User: A phenylalanine is the only aromatic residue in an otherwise acid-rich site on the YbjN domain-containing protein from Paracoccaceae.

The target is: MTRLALFALPFALLTTATLAQDAAPPAQLGTDPGAILEVARGFGAAQMEAADRAGRPLVTGMLNGTRYGVLMYGCDEGDGCDSVQFFATFSESGSTLEFLNQWNADKRFGSAYLQEDGDVILHYSTSIRYGVNQRNFEDTFDVWQVTLNQFVNRLSGLPDDAAR

The starting nanobody is: EVQLVESGGGLVQAGGFLRLSCELRGSKSSKAALAWFRQAPGKEREFVAGMSYSPDYAEFVKGRFTISRDNAKSTVYLQMSSLKPEDTAIYFCARISLSLDETLPAYANYWGRGTQVTVSS

A model of the two together, with the target as the first chain:
């Protein structure tokens, strides 16, 4: 007299989880001067200049007919940089400390100051030391373009968003 | 409106002297920073001397050239002495920025038309 024990084998469905291949991570900006130049060339004419006496690389370019620069800091030879400064110089603007203070109060992405020689400097700096998302740096450059255009308009007595 | 007017160039024998002048006209600032650059045929434009906060000189002219300023005339002068044939070039005046490296032509906002200096051997 044998009792039948029903072996219930659990059907282990071996689901091979096909990891859907994730989209490639967003491209990182190389922190080298050449990569920064290539971004600049996406917005307008741009060129690499000779490094300054401190060895800092410089890109110059044009945005909506206005000349600007990108000065690079903490660069290793043949390697990346720690930070960038966007800048534009305005000679003969006739601007005042009060005018520039109002700009600085109104805007988040570009500071302006008056030099002893009468030049006005618009500038914006950001760290890139550990790399930045490529699209994010392109957006940073677009923010600079907008800021620069607004500053030129305001210096000219126009609304910040006036078409040029 | 803003103009930089160079004068004082010419032909001189080696060991001779010249004084260049650069007048800034039409500027809203009496404290504008000015510099001298030069360009020899087939060469890049190079820094010679600047008058920002104080005089600054390229190594190849130290002890031979002196830059000075007359604020009342909005003019800088380049006193050139012990001239050599290698000093032969067009000399340009430029308005520069105090906050930027004055030795780079890329930072100059305004340029004069230049004055020729020729040093014969």
């Amino acid at each position: 007299m044998t009792r039948l024990a029903l072996f219930a084998l659990p059907f282990a469905l071996l689901t091979t989880a096909t990891l859907a291949q994730d989209a490639a991570p967003p491209a990182q900006l190389g922190t080298d001067p050449g990569a920064i130049l290539e971004v600049a060339r996406g917005f307008g004419a741009a060129q690499m200049e000779a490094a300054d006496r401190a060895g800092r690389p410089l890109v110059t370019g044009m945005l909506n007919g206005t000349r600007y620069g990108v000065l690079m800091y903490g660069c290793d030879e043949g390697d990346g940089c720690d930070s960038v400064q966007f800048f534009a110089t305005f000679s003969e603007s006739g601007s005042t400390l009060e005018f520039l203070n109002q700009w600085n109060a109104d805007k988040r992405f570009g500071s302006a100051y008056l030099q002893e020689d009468g030049d006005v400097i618009l500038h914006y700096s950001t760290s890139i030391r550990y790399g930045v998302n490529q699209r994010n740096f392109e957006d940073t450059f677009d923010v600079w373009q907008v800021t620069l255009n607004q500053f030129v308009n305001r210096l000219s007595g126009l609304p910040d968003d006036a078409a040029r | 409106e803003v103009q930089l007017v160079e004068s004082g160039g010419g032909l001189v024998q080696a060991g001779g002297f010249l004084r260049l002048s650069c007048e800034l006209r039409g500027s809203k600032s009496s404290k504008a920073a000015l510099a001298w650059f030069r360009q020899a045929p087939g060469k890049e434009r190079e820094f010679v001397a600047g008058m920002s906060y104080s005089p600054d000189y390229a190594e190849f002219v130290k002890g031979r050239f002196t830059i000075s300023r007359d604020n009342a005339k909005s003019t800088v002068y380049l006193q050139m002495s012990s001239l050599k044939p290698e000093d032969t070039a067009i000399y340009f005046c430029a308005r520069i920025s105090l906050s930027l490296d004055e030795t780079l032509p890329a930072y100059a906002n305004y340029w004069g038309r230049g004055t020729q200096v020729t040093v014969s051997s």

How do they meet?

Reply: The binder's CDR3 runs from target Arg53, past that phenylalanine, Phe87, to target Asp117 and Asp119, while CDR1 meets target Glu92. Numbering is sequential along each chain. All structures and outcomes here are computed predictions, not measurements.

User: Tell me plainly whether Ile96→Val helps or harms binding.

Reply: It is predicted to help, and this mutant becomes the incumbent, the design carried forward. Either CDR3 side chain only grazes target Asp117 and Asp119, so the contacts don't explain the gain.

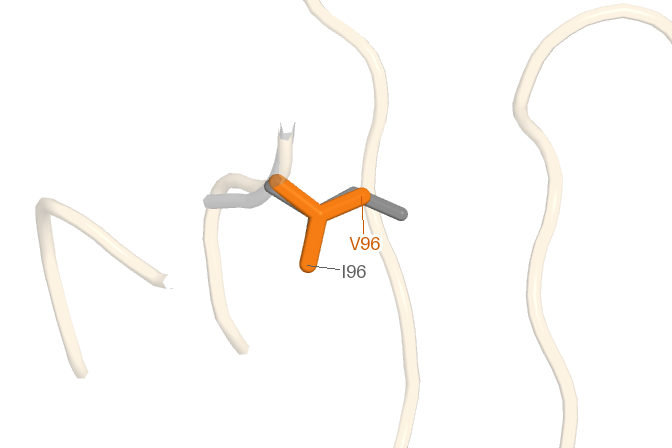
Ile96→Val, with the old side chain gray and the new orange; target residues, blue in close-ups, are too distant to appear. These views use one predicted model apiece and draw its polar contacts as dashes; the text follows the consensus of the predictions, so the two can differ.

User: Consider Ser27→Thr. Does it raise, lower or preserve binding?

Reply: It lowers predicted binding. Both CDR1 residues hydrogen-bond to target Glu92, but binder Lys28 loses some contact with that glutamate, and binder Leu98 loses its backbone bond to target Asp117. The added methyl may nudge the loops.

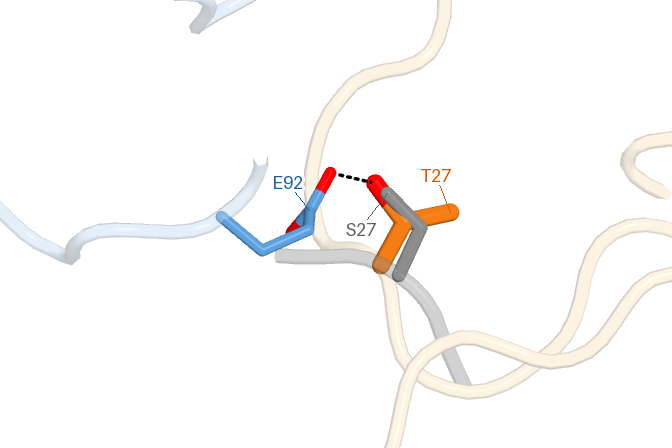
Ser27→Thr beside target Glu92.

User: Does Lys31→Arg with Thr103→Ile reduce binding?

Reply: Yes, in the prediction, and no reliable bound arrangement emerges. In the incumbent, CDR1's Lys31 forms a salt bridge with target Glu116, and CDR3's Thr103 rests against target Arg53. Disturbing either could be responsible.

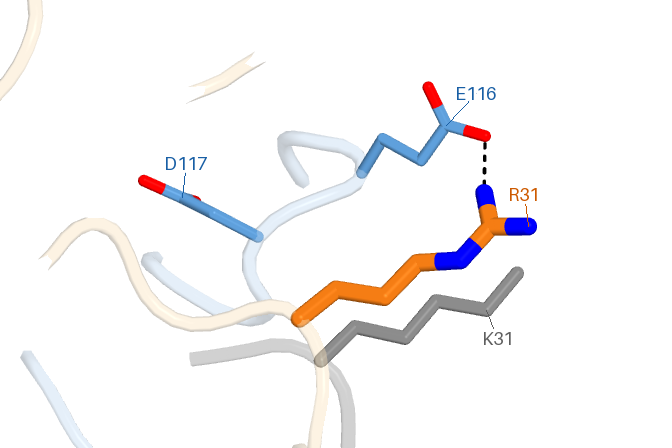
Lys31→Arg beside target Glu116 and Asp117.

User: Does the Leu98→Lys mutant bind less well than the incumbent?

Reply: No, it is expected to bind about as well, and leucine stays. This CDR3 leucine lies against target Glu116 and Asp117, bonding to the latter through its backbone. Lysine trades that for a salt bridge to Glu116, apparently an even exchange.

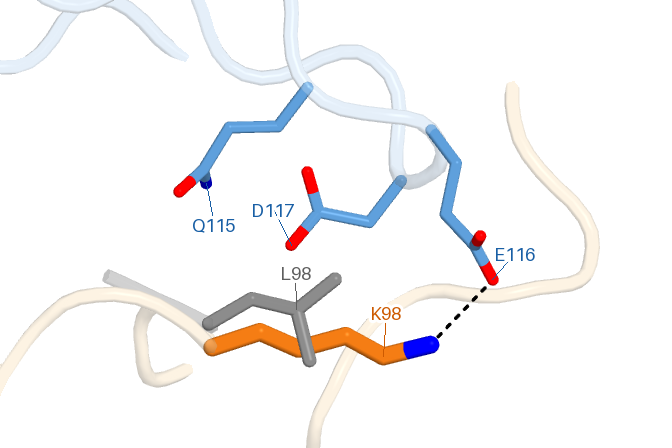
Leu98→Lys beside target Gln115, Glu116 and Asp117.

User: Is binding gained or reduced with Ser30→Lys and Ser99→Gly?

Reply: Gained, as modelled, and both are kept. Position 30 in CDR1 has no lasting contact either way, while glycine in CDR3 gives up serine's hydrogen bonds to target Gln115. Binder Tyr53, Arg95 and Ser97 gain polar contacts with target Glu116, Asp117 and Asp119, respectively, though some contacts with target Arg53, Ser91 and Glu92 go. Glycine may let the loop resettle, but neither mutation can be credited alone.

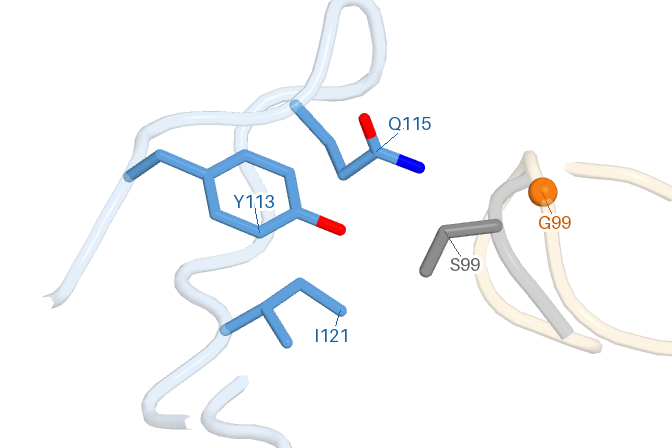
Ser99→Gly beside target Tyr113, Gln115 and Ile121.

User: Do Ala32→Lys, Ser97→Lys and Thr103→Asp together help or harm?

Reply: They harm predicted binding greatly, leaving no dependable pose. Binder Ala32 in CDR1 sits against target Asp117, Ser97 bonds to target Asp119, and Thr103 skims target Arg53. The new charges look complementary, but the lysines may lack room where small residues fit.

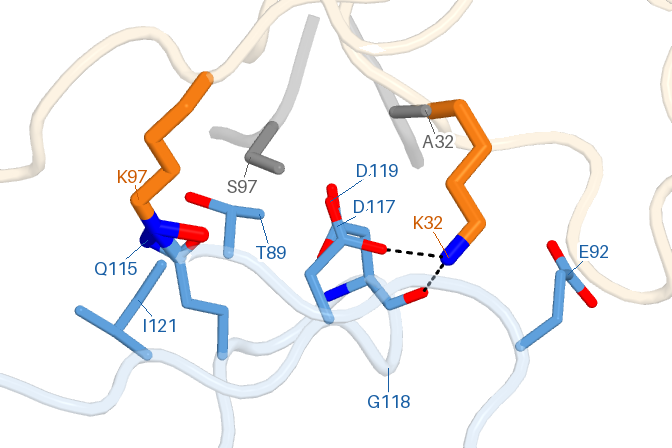
Ser97→Lys and Ala32→Lys near target Glu92, Gln115, Asp117 and Asp119.

User: Take Ala106→Gly. Does it raise, lower or preserve binding?

Reply: It lowers computed binding sharply, and the binder cannot be placed with confidence. This CDR3 alanine touches target Glu49, and its backbone bonds to target Arg67. Losing the methyl probably costs both packing and backbone rigidity.

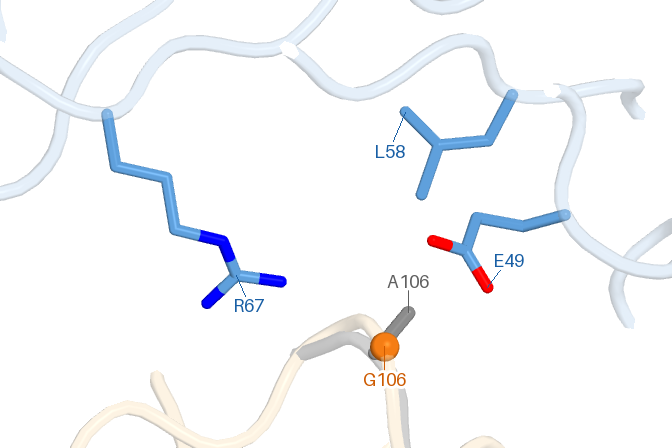
Ala106→Gly beside target Glu49, Leu58 and Arg67.

User: Does Glu102→Ile reduce binding?

Reply: No, predicted binding increases, and isoleucine joins the incumbent. The CDR3 glutamate's salt bridge to target Arg53 gives way to a glancing touch, while binder Thr103 settles back against that arginine. The bridge may be dispensable because binder Asp56 and Asp101 can also pair with it.

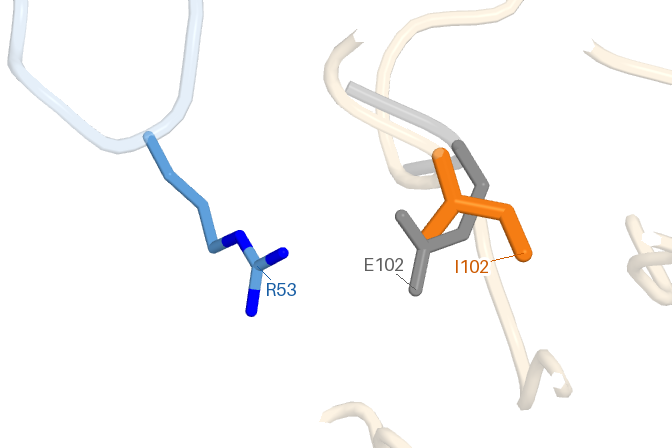
Glu102→Ile beside target Arg53.

User: Does the Lys28→Thr mutant bind less well than the incumbent?

Reply: No, about equally well by prediction, so it isn't adopted. Both CDR1 residues bond to target Glu92 through the backbone. Threonine replaces lysine's packing there with a side-chain hydrogen bond, seemingly of similar worth.

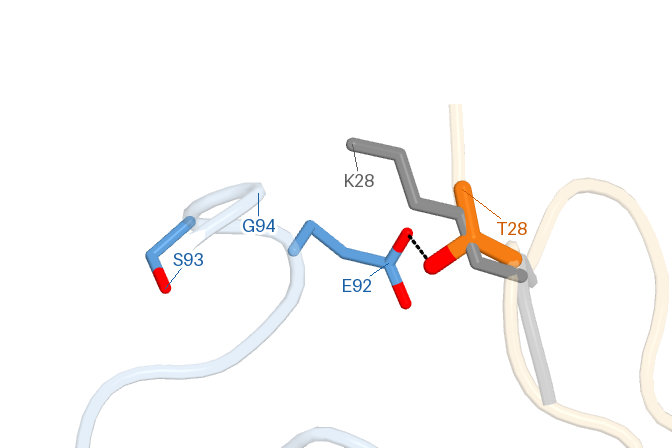
Lys28→Thr beside target Glu92, Ser93 and Gly94.

User: Is binding gained or reduced with Leu34→Met?

Reply: Neither; modelled binding is about the same, and the incumbent stands. Neither residue at this CDR1 position makes persistent contact with the target, which probably explains the indifference.

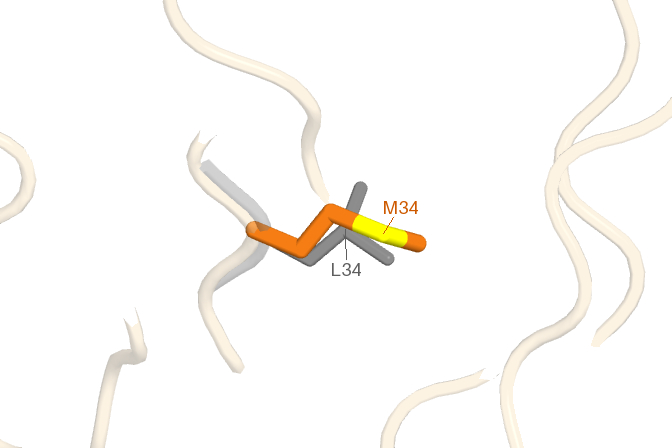
Leu34→Met, with no target residue near enough to draw.

User: Tell me whether Arg95→Trp with Gly99→Ser helps or harms.

Reply: It harms predicted binding severely. In CDR3, Arg95's salt bridges to target Asp117 and Asp119 give way to tryptophan packing against target Ser91 and Glu92. Ser99 recovers its bonds to target Gln115, but binder Lys28 and Leu98 lose backbone bonds. Since earlier incumbents tolerate that serine, the lost charge pairing is the likelier cause, though it isn't isolated.

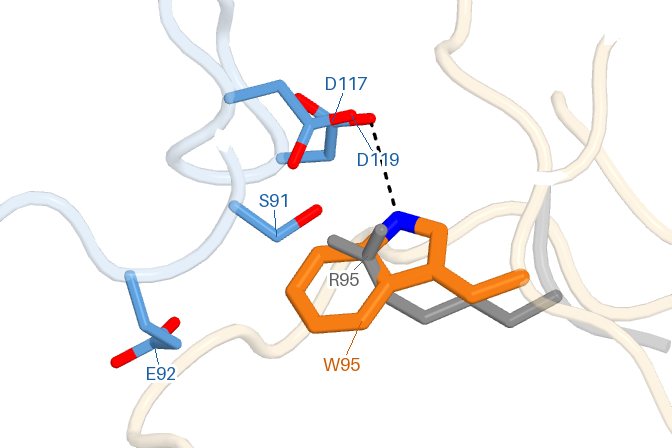
Arg95→Trp beside target Ser91, Glu92, Asp117 and Asp119.

User: Consider Ala106→His with Tyr107→Gly. Is binding raised, lowered or preserved?

Reply: Lowered, in the prediction. Histidine keeps alanine's contacts and also reaches target Leu58, but glycine, next along CDR3, loses tyrosine's packing against target Leu58 and Phe87. Uncovering that hydrophobic patch plausibly outweighs anything histidine adds.

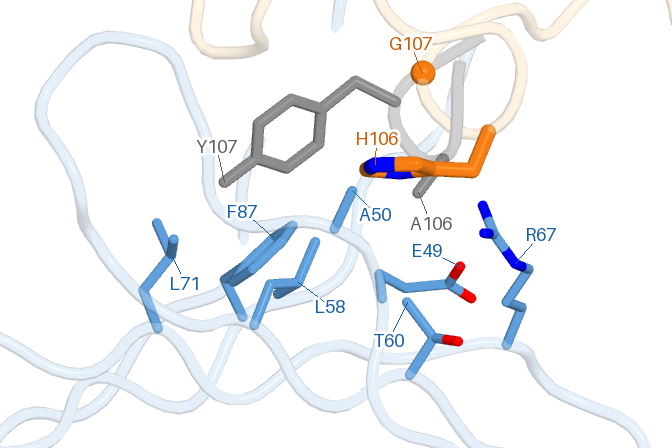
Ala106→His and Tyr107→Gly near target Glu49, Leu58, Arg67 and Phe87.

User: Does Leu98→His with Leu104→Tyr reduce binding?

Reply: Yes, predicted binding falls a long way. His98 retains the backbone bonds but no longer leans on target Glu116. Further along CDR3, Tyr104 keeps leucine's contacts with target Ala50 and Asp52, adds Ala51 and Leu58, and bonds to Ala50's backbone. These contacts don't readily explain so large a loss.

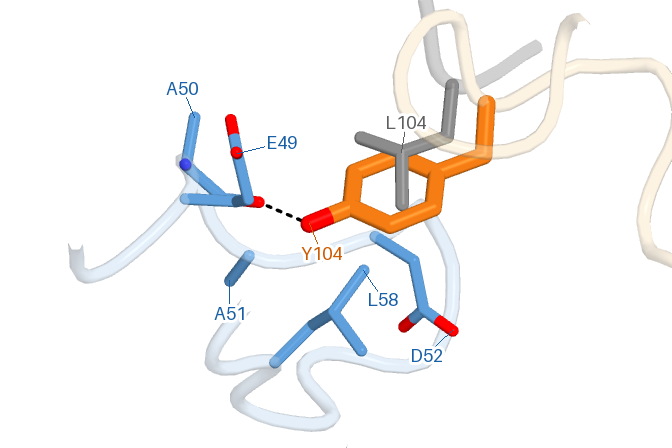
Leu104→Tyr near target Ala50, Ala51, Asp52 and Leu58.

User: Does the mutant with Lys28→Thr, Leu100→Phe and Tyr107→Leu bind less well than the incumbent?

Reply: No, it is predicted to bind better, and all three are kept. In CDR3, Leu100 only brushes target Thr89, whereas phenylalanine nestles against target Phe87, Thr89 and Ile121. Leu107 still covers target Leu58 and Phe87, and Thr28 again bonds to target Glu92. As threonine alone is neutral, better hydrophobic packing in CDR3 seems the explanation, though the two mutations there can't be separated.

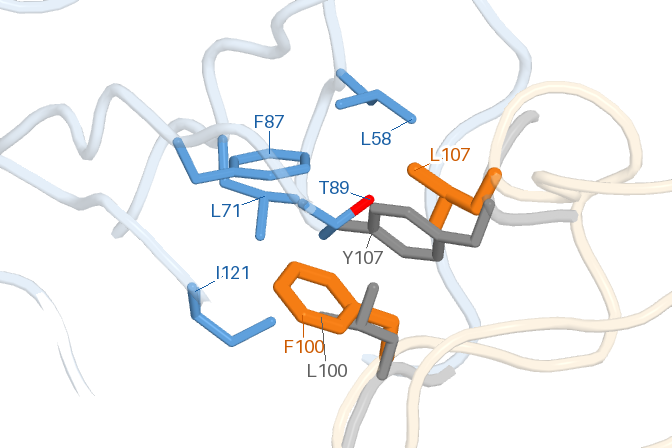
Tyr107→Leu and Leu100→Phe near target Leu58, Phe87, Thr89 and Ile121.

User: Is binding gained or reduced with Leu104→Phe and Leu107→Tyr?

Reply: Reduced, as computed, so both leucines stay. Phe104 adds target Leu58 to leucine's contacts with target Ala50, Ala51 and Asp52, while either residue at 107 meets target Leu58 and Phe87. The two rings may crowd each other, or either may simply fit less well.

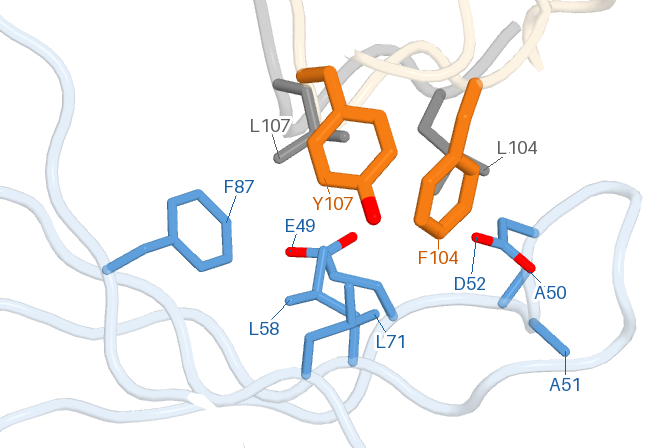
Leu104→Phe and Leu107→Tyr near target Ala50, Asp52, Leu58 and Phe87.

User: Which design is best overall?

Reply: The incumbent, carrying Lys28→Thr, Ser30→Lys, Ile96→Val, Ser99→Gly, Leu100→Phe, Glu102→Ile and Tyr107→Leu. It is predicted to bind far better than the start, with a confidently modelled interface.

Its sequence is: EVQLVESGGGLVQAGGFLRLSCELRGSTSKKAALAWFRQAPGKEREFVAGMSYSPDYAEFVKGRFTISRDNAKSTVYLQMSSLKPEDTAIYFCARVSLGFDITLPALANYWGRGTQVTVSS

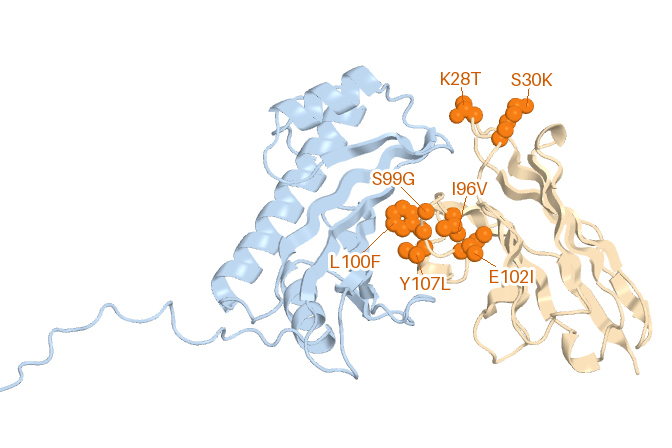
The final complex, with the target pale blue, the binder pale orange and side chains that differ from the start as orange spheres.

User: What does this target want from a binder?

Reply: The predictions favor a CDR3 that covers the hydrophobic patch around target Phe87, best with phenylalanine at 100 and leucine at 107. They favor arginine at 95 and a small serine at 97 facing the target's Asp117 and Asp119, with Leu98 and a flexible Gly99 alongside. Binder Ser27 and Thr28 hydrogen-bond to target Glu92, and binder Asp56 and Asp101 pair with target Arg53, while isoleucine beats another acid at 102.

They disfavor glycine in place of binder Ala106 and threonine at 27. Less certainly, because these mutations come in combinations, they disfavor lysines at 32 and 97, tryptophan at 95, replacing Thr103, aromatic rings at 104 and glycine at 107.